Side-chain swaps in a minibinder against a bacterial DinB family protein

The target is a bacterial DinB family protein with the sequence: MNKTAMMEMWEQVRLAAGIALRAVEALPADRLDAHPIRDMRTPRELVVHMFATIRAFAEGALSGEIKAGHDAVPAGVTTRDELVAWCRATWDAANRAVTATTDAHATAMVKTPWGVTFPGIACIGAAHTELLHHRGQLYAYLRQLGVEPPMLWDIANSAPEFRPRQAAQA

The starting binder has the sequence: MFYFDSPLKYIHFQMLIGHARYILQKNPDITFEEFLEESNKAMDKMVEYFRKNGFGDPDMKNYKFSDEEKEYFEQTLKELFDEFNS

Co-folded model of the target and the binder:
Amino acid sequence: MNKTAMMEMWEQVRLAAGIALRAVEALPADRLDAHPIRDMRTPRELVVHMFATIRAFAEGALSGEIKAGHDAVPAGVTTRDELVAWCRATWDAANRAVTATTDAHATAMVKTPWGVTFPGIACIGAAHTELLHHRGQLYAYLRQLGVEPPMLWDIANSAPEFRPRQAAQA
Amino acid sequence: MFYFDSPLKYIHFQMLIGHARYILQKNPDITFEEFLEESNKAMDKMVEYFRKNGFGDPDMKNYKFSDEEKEYFEQTLKELFDEFNS
């Protein structure tokens, strides 16, 4: 079933996003607007891009359109704690959108601001790849800022909404 | 098997192929020449968008498909066109 396959892909996004959030929590609170790597996004800009992109693709799969400018840094998100809370809220919105999709949404074409259309299930695949790509960048940022990143497979210690489901053990 | 120089480029390629399927579905009488032209326009628009909107990521500032990647794209479009019109 196309919805089932999409939810399996979304589970991989969920587990990866939990580790990404751990990396956000490891950022030095006073370095969110630094440039750890020349000519790249600040940590704030990168984190916003990471989570906003997940949401934009998830909501696009439901609505049929990905909106331009989805990764603008939100007003009123200043501190690292506010950024973490914003990431969790953004994930919750994305998760509600994917959960609301149907088999029809998985095969329906999604309009993008970059001039192409592609199926809803491919939006979820793209969200996964974008997240992994930028999570790698965030890990490099942490090293440049003198921080050891979280262990990549430590998923049991992610925030509750990102932890492995207990039923998978059965 | 063809390998792109990044996972990001592979996903963007898959977006372009998905769009090419859409062009064929919407335009069942399209000629191959027209299909190729429309598909290449989509690639150009996508590349331009990401160059403009990827500031702070050096790879996006200079984002492009190589000649080899474009050749593979056109080969894939030909296969898709032939399959759709068989």
């Amino acid at each position: 079933m196309n919805k089932t396959a999409m939810m399996e892909m979304w589970e991989q996004v969920r587990l990866a996003a939990g580790i990404a959030l751990r990396a956000v929590e490891a950022l030095p609170a006073d370095r969110l607007d630094a440039h750890p790597i020349r000519d790249m996004r600040t940590p704030r800009e990168l984190v916003v891009h990471m989570f906003a992109t997940i949401r934009a693709f998830a909501e696009g799969a439901l609505s049929g359109e990905i909106k331009a400018g989805h990764d603008a840094v939100p007003a009123g998100v200043t501190t690292r704690d506010e950024l973490v809370a914003w990431c969790r809220a953004t994930w919750d919105a994305a998760n509600r959108a994917v959960t609301a999709t149907t088999d029809a949404h998985a095969t329906a074409m999604v309009k993008t601001p970059w001039g192409v259309t592609f199926p809803g299930i491919a939006c979820i695949g793209a969200a996964h790849t974008e997240l992994l790509h930028h999570r790698g960048q965030l890990y490099a940022y942490l090293r440049q800022l003198g921080v050891e990143p979280p262990m990549l497979w430590d998923i049991a210690n992610s925030a509750p909404e990102f932890r492995p489901r207990q039923a998978a053990q059965a | 098997m063809f390998y792109f120089d990044s996972p990001l480029k592979y996903i963007h390629f898959q977006m372009l192929i998905g769009h090419a399927r859409y062009i064929l579905q919407k335009n069942p009488d399209i000629t191959f020449e027209e299909f190729l032209e429309e598909s290449n326009k989509a690639m150009d628009k996508m590349v331009e968008y990401f160059r403009k909107n990827g500031f702070g990521d050096p790879d996006m500032k200079n984002y492009k498909f190589s000649d080899e990647e474009k050749e593979y794209f056109e080969q894939t479009l030909k296969e898709l066109f032939d399959e759709f019109n068989s």

All structures and binding effects here are computational predictions, with no experimental measurement behind them.

The first mutant carries Met15Gln in the binder's first helix and Phe55Gly in a loop, and predicted affinity increases. Met15 lies against the target's Trp114 and Phe118. Glutamine keeps the Phe118 contact and hydrogen-bonds to Trp114, which may help hold the helix in place. Position 55 only grazes the target before and after. Neither swap can be credited alone, and both pass into the running best.

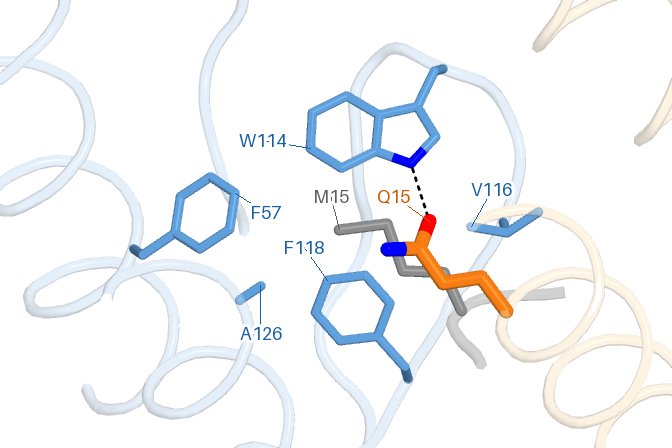
Met15Gln near the target's Trp114 and Phe118, with the old side chain gray, the new one orange and target residues blue. These views use one predicted model apiece and draw its polar contacts as dashes; the text goes by what most predictions agree on, which may be fewer bonds.

Ile11Glu and Gly18Tyr, both in the first helix, bring a large increase in predicted affinity. Gly18 has no side chain and scarcely reaches the target, whereas tyrosine rests on the target's Phe118, Pro119 and Ala122. Covering this nonpolar patch with a ring is the likelier source of the gain, since position 11 merely trades the target's Thr129 for Ala126. This mutant becomes the running best.

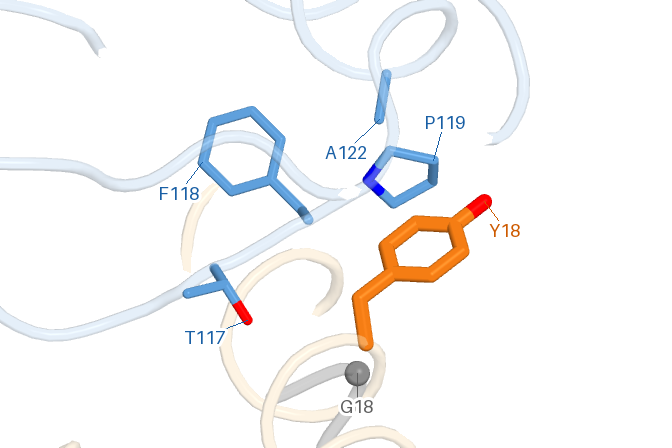
Gly18Tyr beside the target's Phe118, Pro119 and Ala122.

With Ala42Met and Met46Leu in the second helix, predicted affinity decreases. Met42 reaches the target's Gly115 and Val116, which alanine only brushes, but Leu46 keeps just Trp114 and loses Val116. Branched leucine may fit here less well than flexible methionine, or Met42 may crowd the site. A new salt bridge from binder Asp57 to target Arg41 does not compensate, and both swaps are dropped.

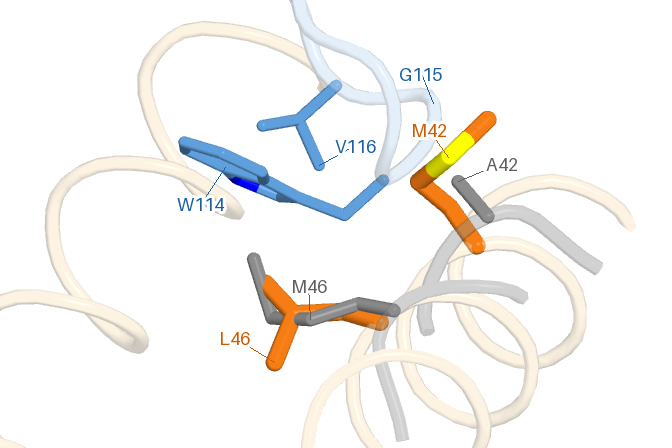
Ala42Met and Met46Leu with the target's Trp114, Gly115 and Val116.

Gln15Glu with Lys45Tyr leaves predicted affinity essentially unchanged. Glutamate preserves glutamine's hydrogen bond to the target's Trp114 and its contact with Phe118. In the second helix, tyrosine lies on the target's Trp114 and Gly115 just as lysine does. Both positions seem to tolerate a change of charge when their contacts survive. The running best stands.

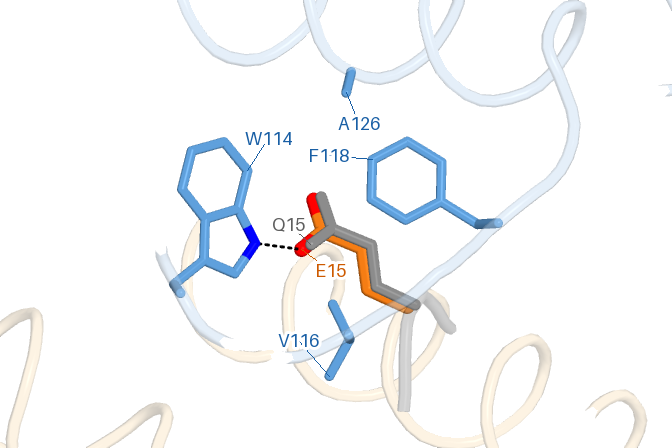
Gln15Glu near the target's Trp114 and Phe118.

Predicted affinity increases with Phe35His in the second helix and Asp59Val in the loop after it. Position 35 has no lasting contact with the target in either form. Asp59 has none either, but valine settles against the target's His133. A small nonpolar group on that ring plausibly explains the gain, which comes despite a lost hydrogen bond between the binder's Gly55 backbone and target Arg41. Both swaps are carried forward.

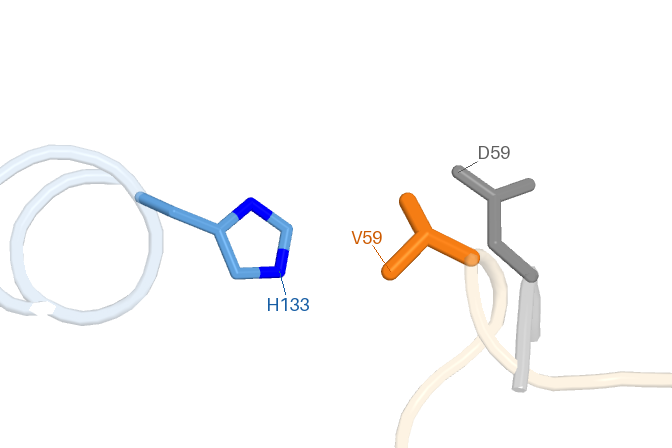
Asp59Val beside the target's His133.

The next mutant combines Pro7His and Tyr49Phe, with no appreciable change in predicted affinity. His7, in the first helix, leans on the target's Thr129, which proline hardly meets. Phe49, in the second, keeps tyrosine's contacts with the target's Pro113 and Trp114, suggesting that the ring matters more there than the hydroxyl. Neither swap is kept.

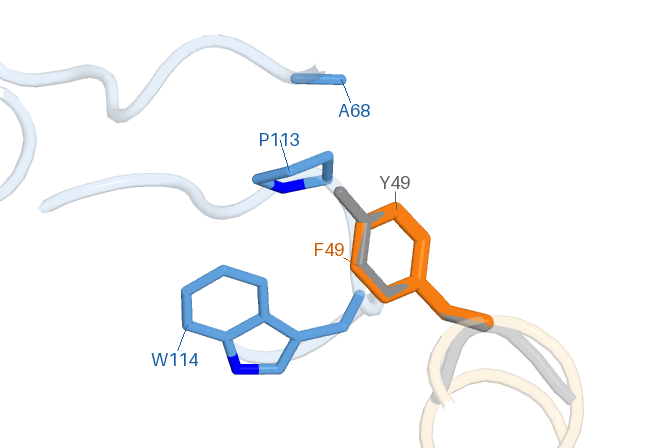
Tyr49Phe with the target's Pro113 and Trp114.

After Tyr10Glu in the first helix and Lys78Arg in the third, predicted affinity stays about level. Neither position holds a steady contact with the target before or after, so even replacing a ring with an acid probably has little to act on. The running best is unchanged.

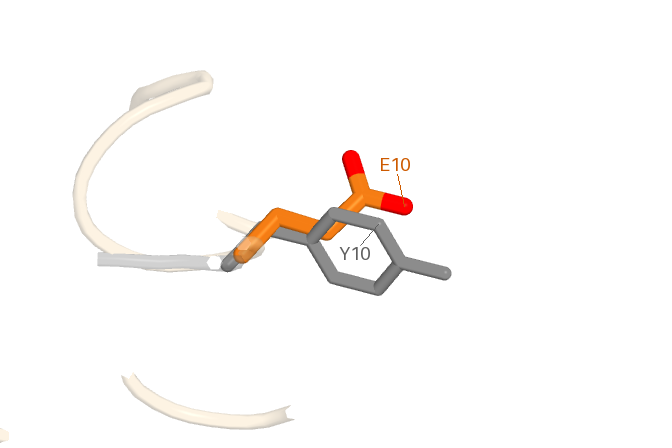
Tyr10Glu, with no target residue near enough to be drawn.

Phe50Leu and Asp57His cause a large decrease in predicted affinity. Phe50, in the second helix, rests on the target's Trp114, and the smaller leucine loses that contact. In the loop, Asp57 forms a salt bridge with the target's Arg41 and hydrogen bonds with His133 and Gln137. Histidine lacks the carboxylate suited to these partners and gives up those bonds, while binder Val59 also leaves His133. Either swap could account for the loss, and both are discarded.

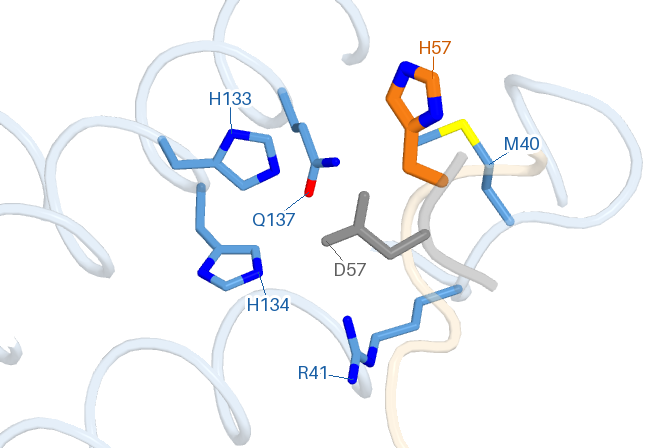
Asp57His among the target's Met40, Arg41, His133 and Gln137.

For Leu8Ile in the first helix with Glu83Asp in the third, predicted affinity increases. Leu8 touches the target's Glu130, and isoleucine touches both Glu130 and His133. Position 83 stays clear of the target, so the gain may come from isoleucine's differently branched shape fitting this target helix more closely. The pair joins the running best.

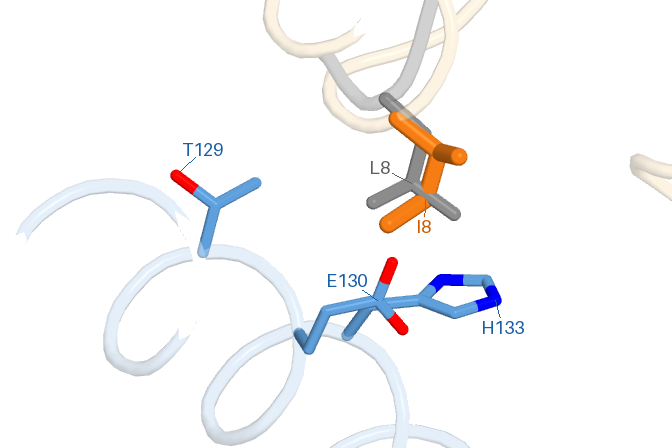
Leu8Ile near the target's Glu130 and His133.

Predicted affinity decreases sharply with Glu11Tyr and Phe50Leu. Tyr11 spreads beyond the target's Ala126 onto Thr129 and Glu130, but Leu50 again fails to hold Trp114. The binder's Ile8 also loses Glu130, Val59 loses His133, and the Asp57 salt bridge opens. A second large loss with Leu50, this time with Asp57 retained, points toward a need for the ring at position 50. The mutant is set aside.

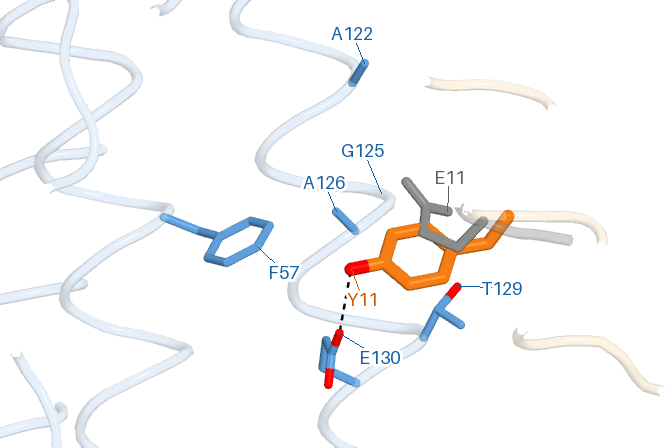
Glu11Tyr with the target's Ala126, Thr129 and Glu130.

Glu11Asp with Phe50Asp produces a steep decrease in predicted affinity. The shorter acid at position 11 still meets the target's Ala126, while Asp50 offers no nonpolar face to Trp114 and loses it. The Asp57 salt bridge and a hydrogen bond from binder His19 to target Thr117 also disappear. Removal of Phe50 is again the likely cause, and the running best stays.

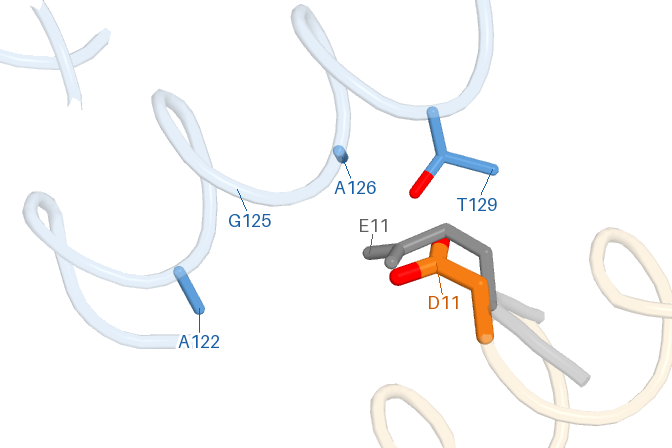
Glu11Asp near the target's Ala126 and Thr129.

The loop swaps Asn27Lys and Met60Tyr make little difference to predicted affinity. Position 27 remains off the interface, and Tyr60 only skims the target's Glu130, where methionine has no steady contact. The binder's Gly56 and Asp57 both release the target's Arg41 without evident cost, so those links may be less important than they look. Neither swap is adopted.

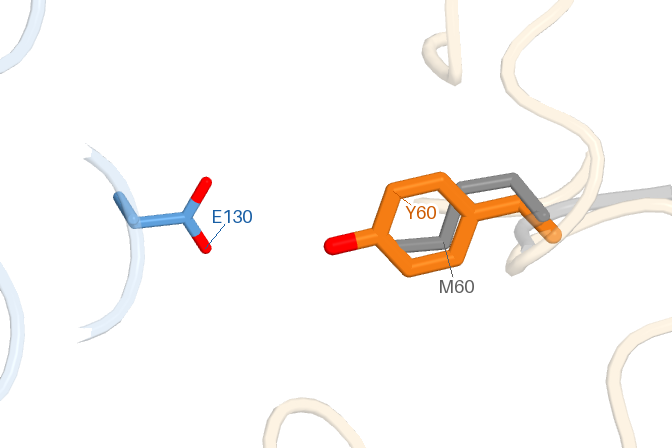
Met60Tyr near the target's Glu130.

When Ile8Leu is paired with Glu11Ala, predicted affinity decreases. Ala11 touches the target's Thr129 in place of Ala126. Leucine now reaches both Glu130 and His133, as isoleucine does, so the His133 contact alone cannot explain a preference at position 8. The result agrees with isoleucine fitting better, though shortening residue 11 could also be responsible. The running best keeps Ile8 and Glu11.

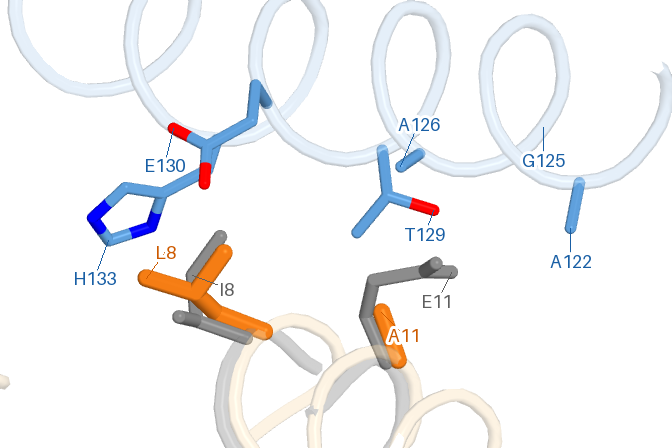
Ile8Leu and Glu11Ala with the target's Ala126, Thr129, Glu130 and His133.

Leu16Pro and Met46Gln decrease predicted affinity. Position 16 is only at the fringe of the target's Val116 either way, but proline lacks a backbone NH and may distort the first helix. Gln46 stays on the target's Trp114 and gains a backbone hydrogen bond to it, yet loses Val116, as Leu46 did. Binder Glu11 also moves near the like-charged target Glu130, and the loop's bonds to Arg41 break. With several possible causes, the loss cannot be assigned, and the mutant is dropped.

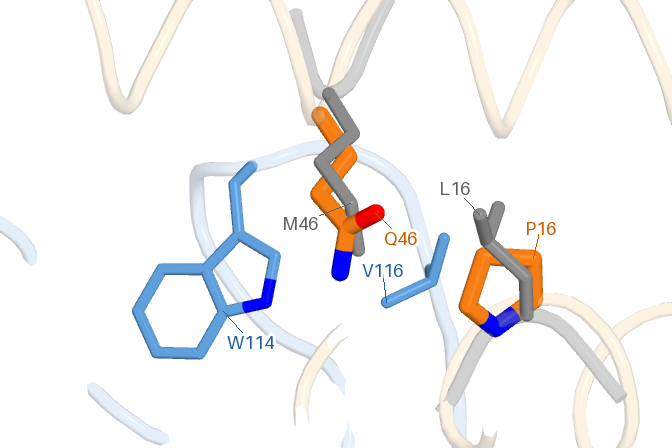
Met46Gln and Leu16Pro with the target's Trp114 and Val116.

With Glu11Leu and Tyr18Gly, the decrease in predicted affinity is large. Leucine adds the target's Thr129 and Glu130 to Ala126, but glycine uncovers Phe118, Pro119 and Ala122, and the Asp57 salt bridge and Val59 contact go too. This roughly reverses the second mutant and supports Tyr18 as a main contributor, although position 11 changes both times. Neither swap is retained.

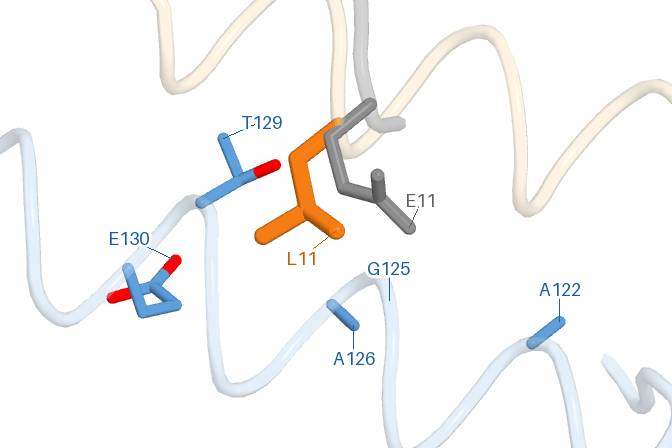
Glu11Leu beside the target's Ala126, Thr129 and Glu130.

A mutant with Glu11Trp and Pro58Asp shows a large decrease in predicted affinity. Tryptophan keeps the target's Ala126 and extends to its Phe57 and Thr129. In the binder's loop, Asp58 loses proline's contact with target Met40, and Gly56 and Asp57 let go of Arg41. Proline may both supply nonpolar surface and shape this loop, though crowding by tryptophan is also possible. The running best remains.

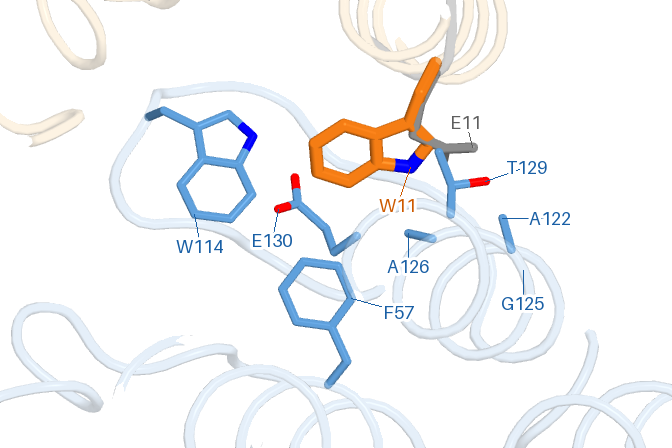
Glu11Trp near the target's Phe57, Ala126 and Thr129.

Leu16Lys and His19Glu, both in the first helix, strongly decrease predicted affinity. Lys16, like leucine, only brushes the target's Val116. His19 lies on Val116 and hydrogen-bonds to both the backbone and side chain of the target's Thr117. Glutamate loses the side-chain bond, and the Asp57 salt bridge opens. Histidine's ability to both donate and accept may suit this strand, but a charge at position 16 could also unsettle the binder. Both swaps are rejected.

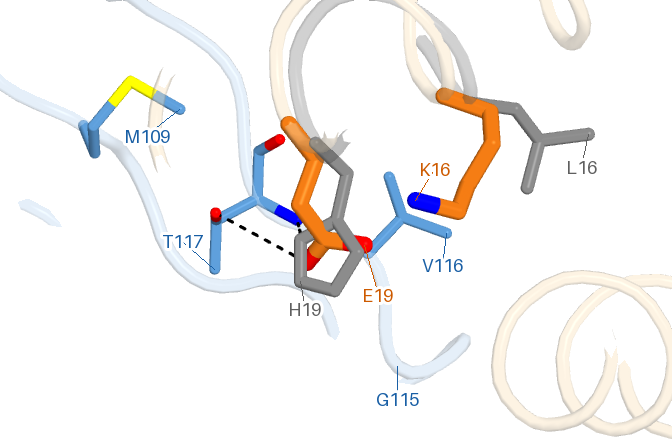
His19Glu and Leu16Lys with the target's Val116 and Thr117.

The best design overall is the ninth mutant, carrying Leu8Ile, Ile11Glu, Met15Gln, Gly18Tyr, Phe35His, Phe55Gly, Asp59Val and Glu83Asp. Its predicted affinity is far above that of the starting binder, and its interface is modelled with confidence.

Its sequence is: MFYFDSPIKYEHFQQLIYHARYILQKNPDITFEEHLEESNKAMDKMVEYFRKNGGGDPVMKNYKFSDEEKEYFEQTLKELFDDFNS

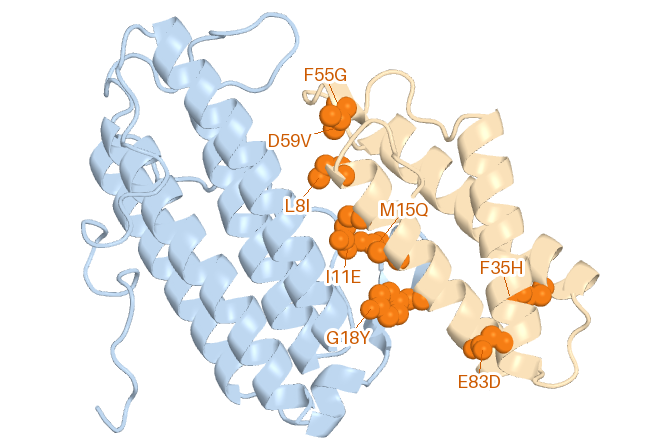
The final complex, with the target pale blue, the binder pale orange and side chains that differ from the start as orange spheres.

Allowing that every swap is tested in a pair, the predictions favor a binder that covers the target's nonpolar surface from Pro113 to Ala122 with rings: Tyr18 on Phe118 and Pro119, Phe50 on Trp114, and tyrosine or phenylalanine at 49. Met46 spans the target's Trp114 and Val116, while His19 hydrogen-bonds to Thr117 and glutamine or glutamate at 15 to Trp114. Around the target's His133, they favor compact branched side chains at binder positions 8 and 59, with the Asp57 carboxylate for hydrogen bonding and Pro58 against target Met40. Glutamate is the best-supported choice at 11, where larger nonpolar groups add contacts but never offset their partner swaps. The predictions argue against removing the rings at 18 and 50, replacing His19, Met46, Asp57 or Pro58, and placing proline or lysine at 16.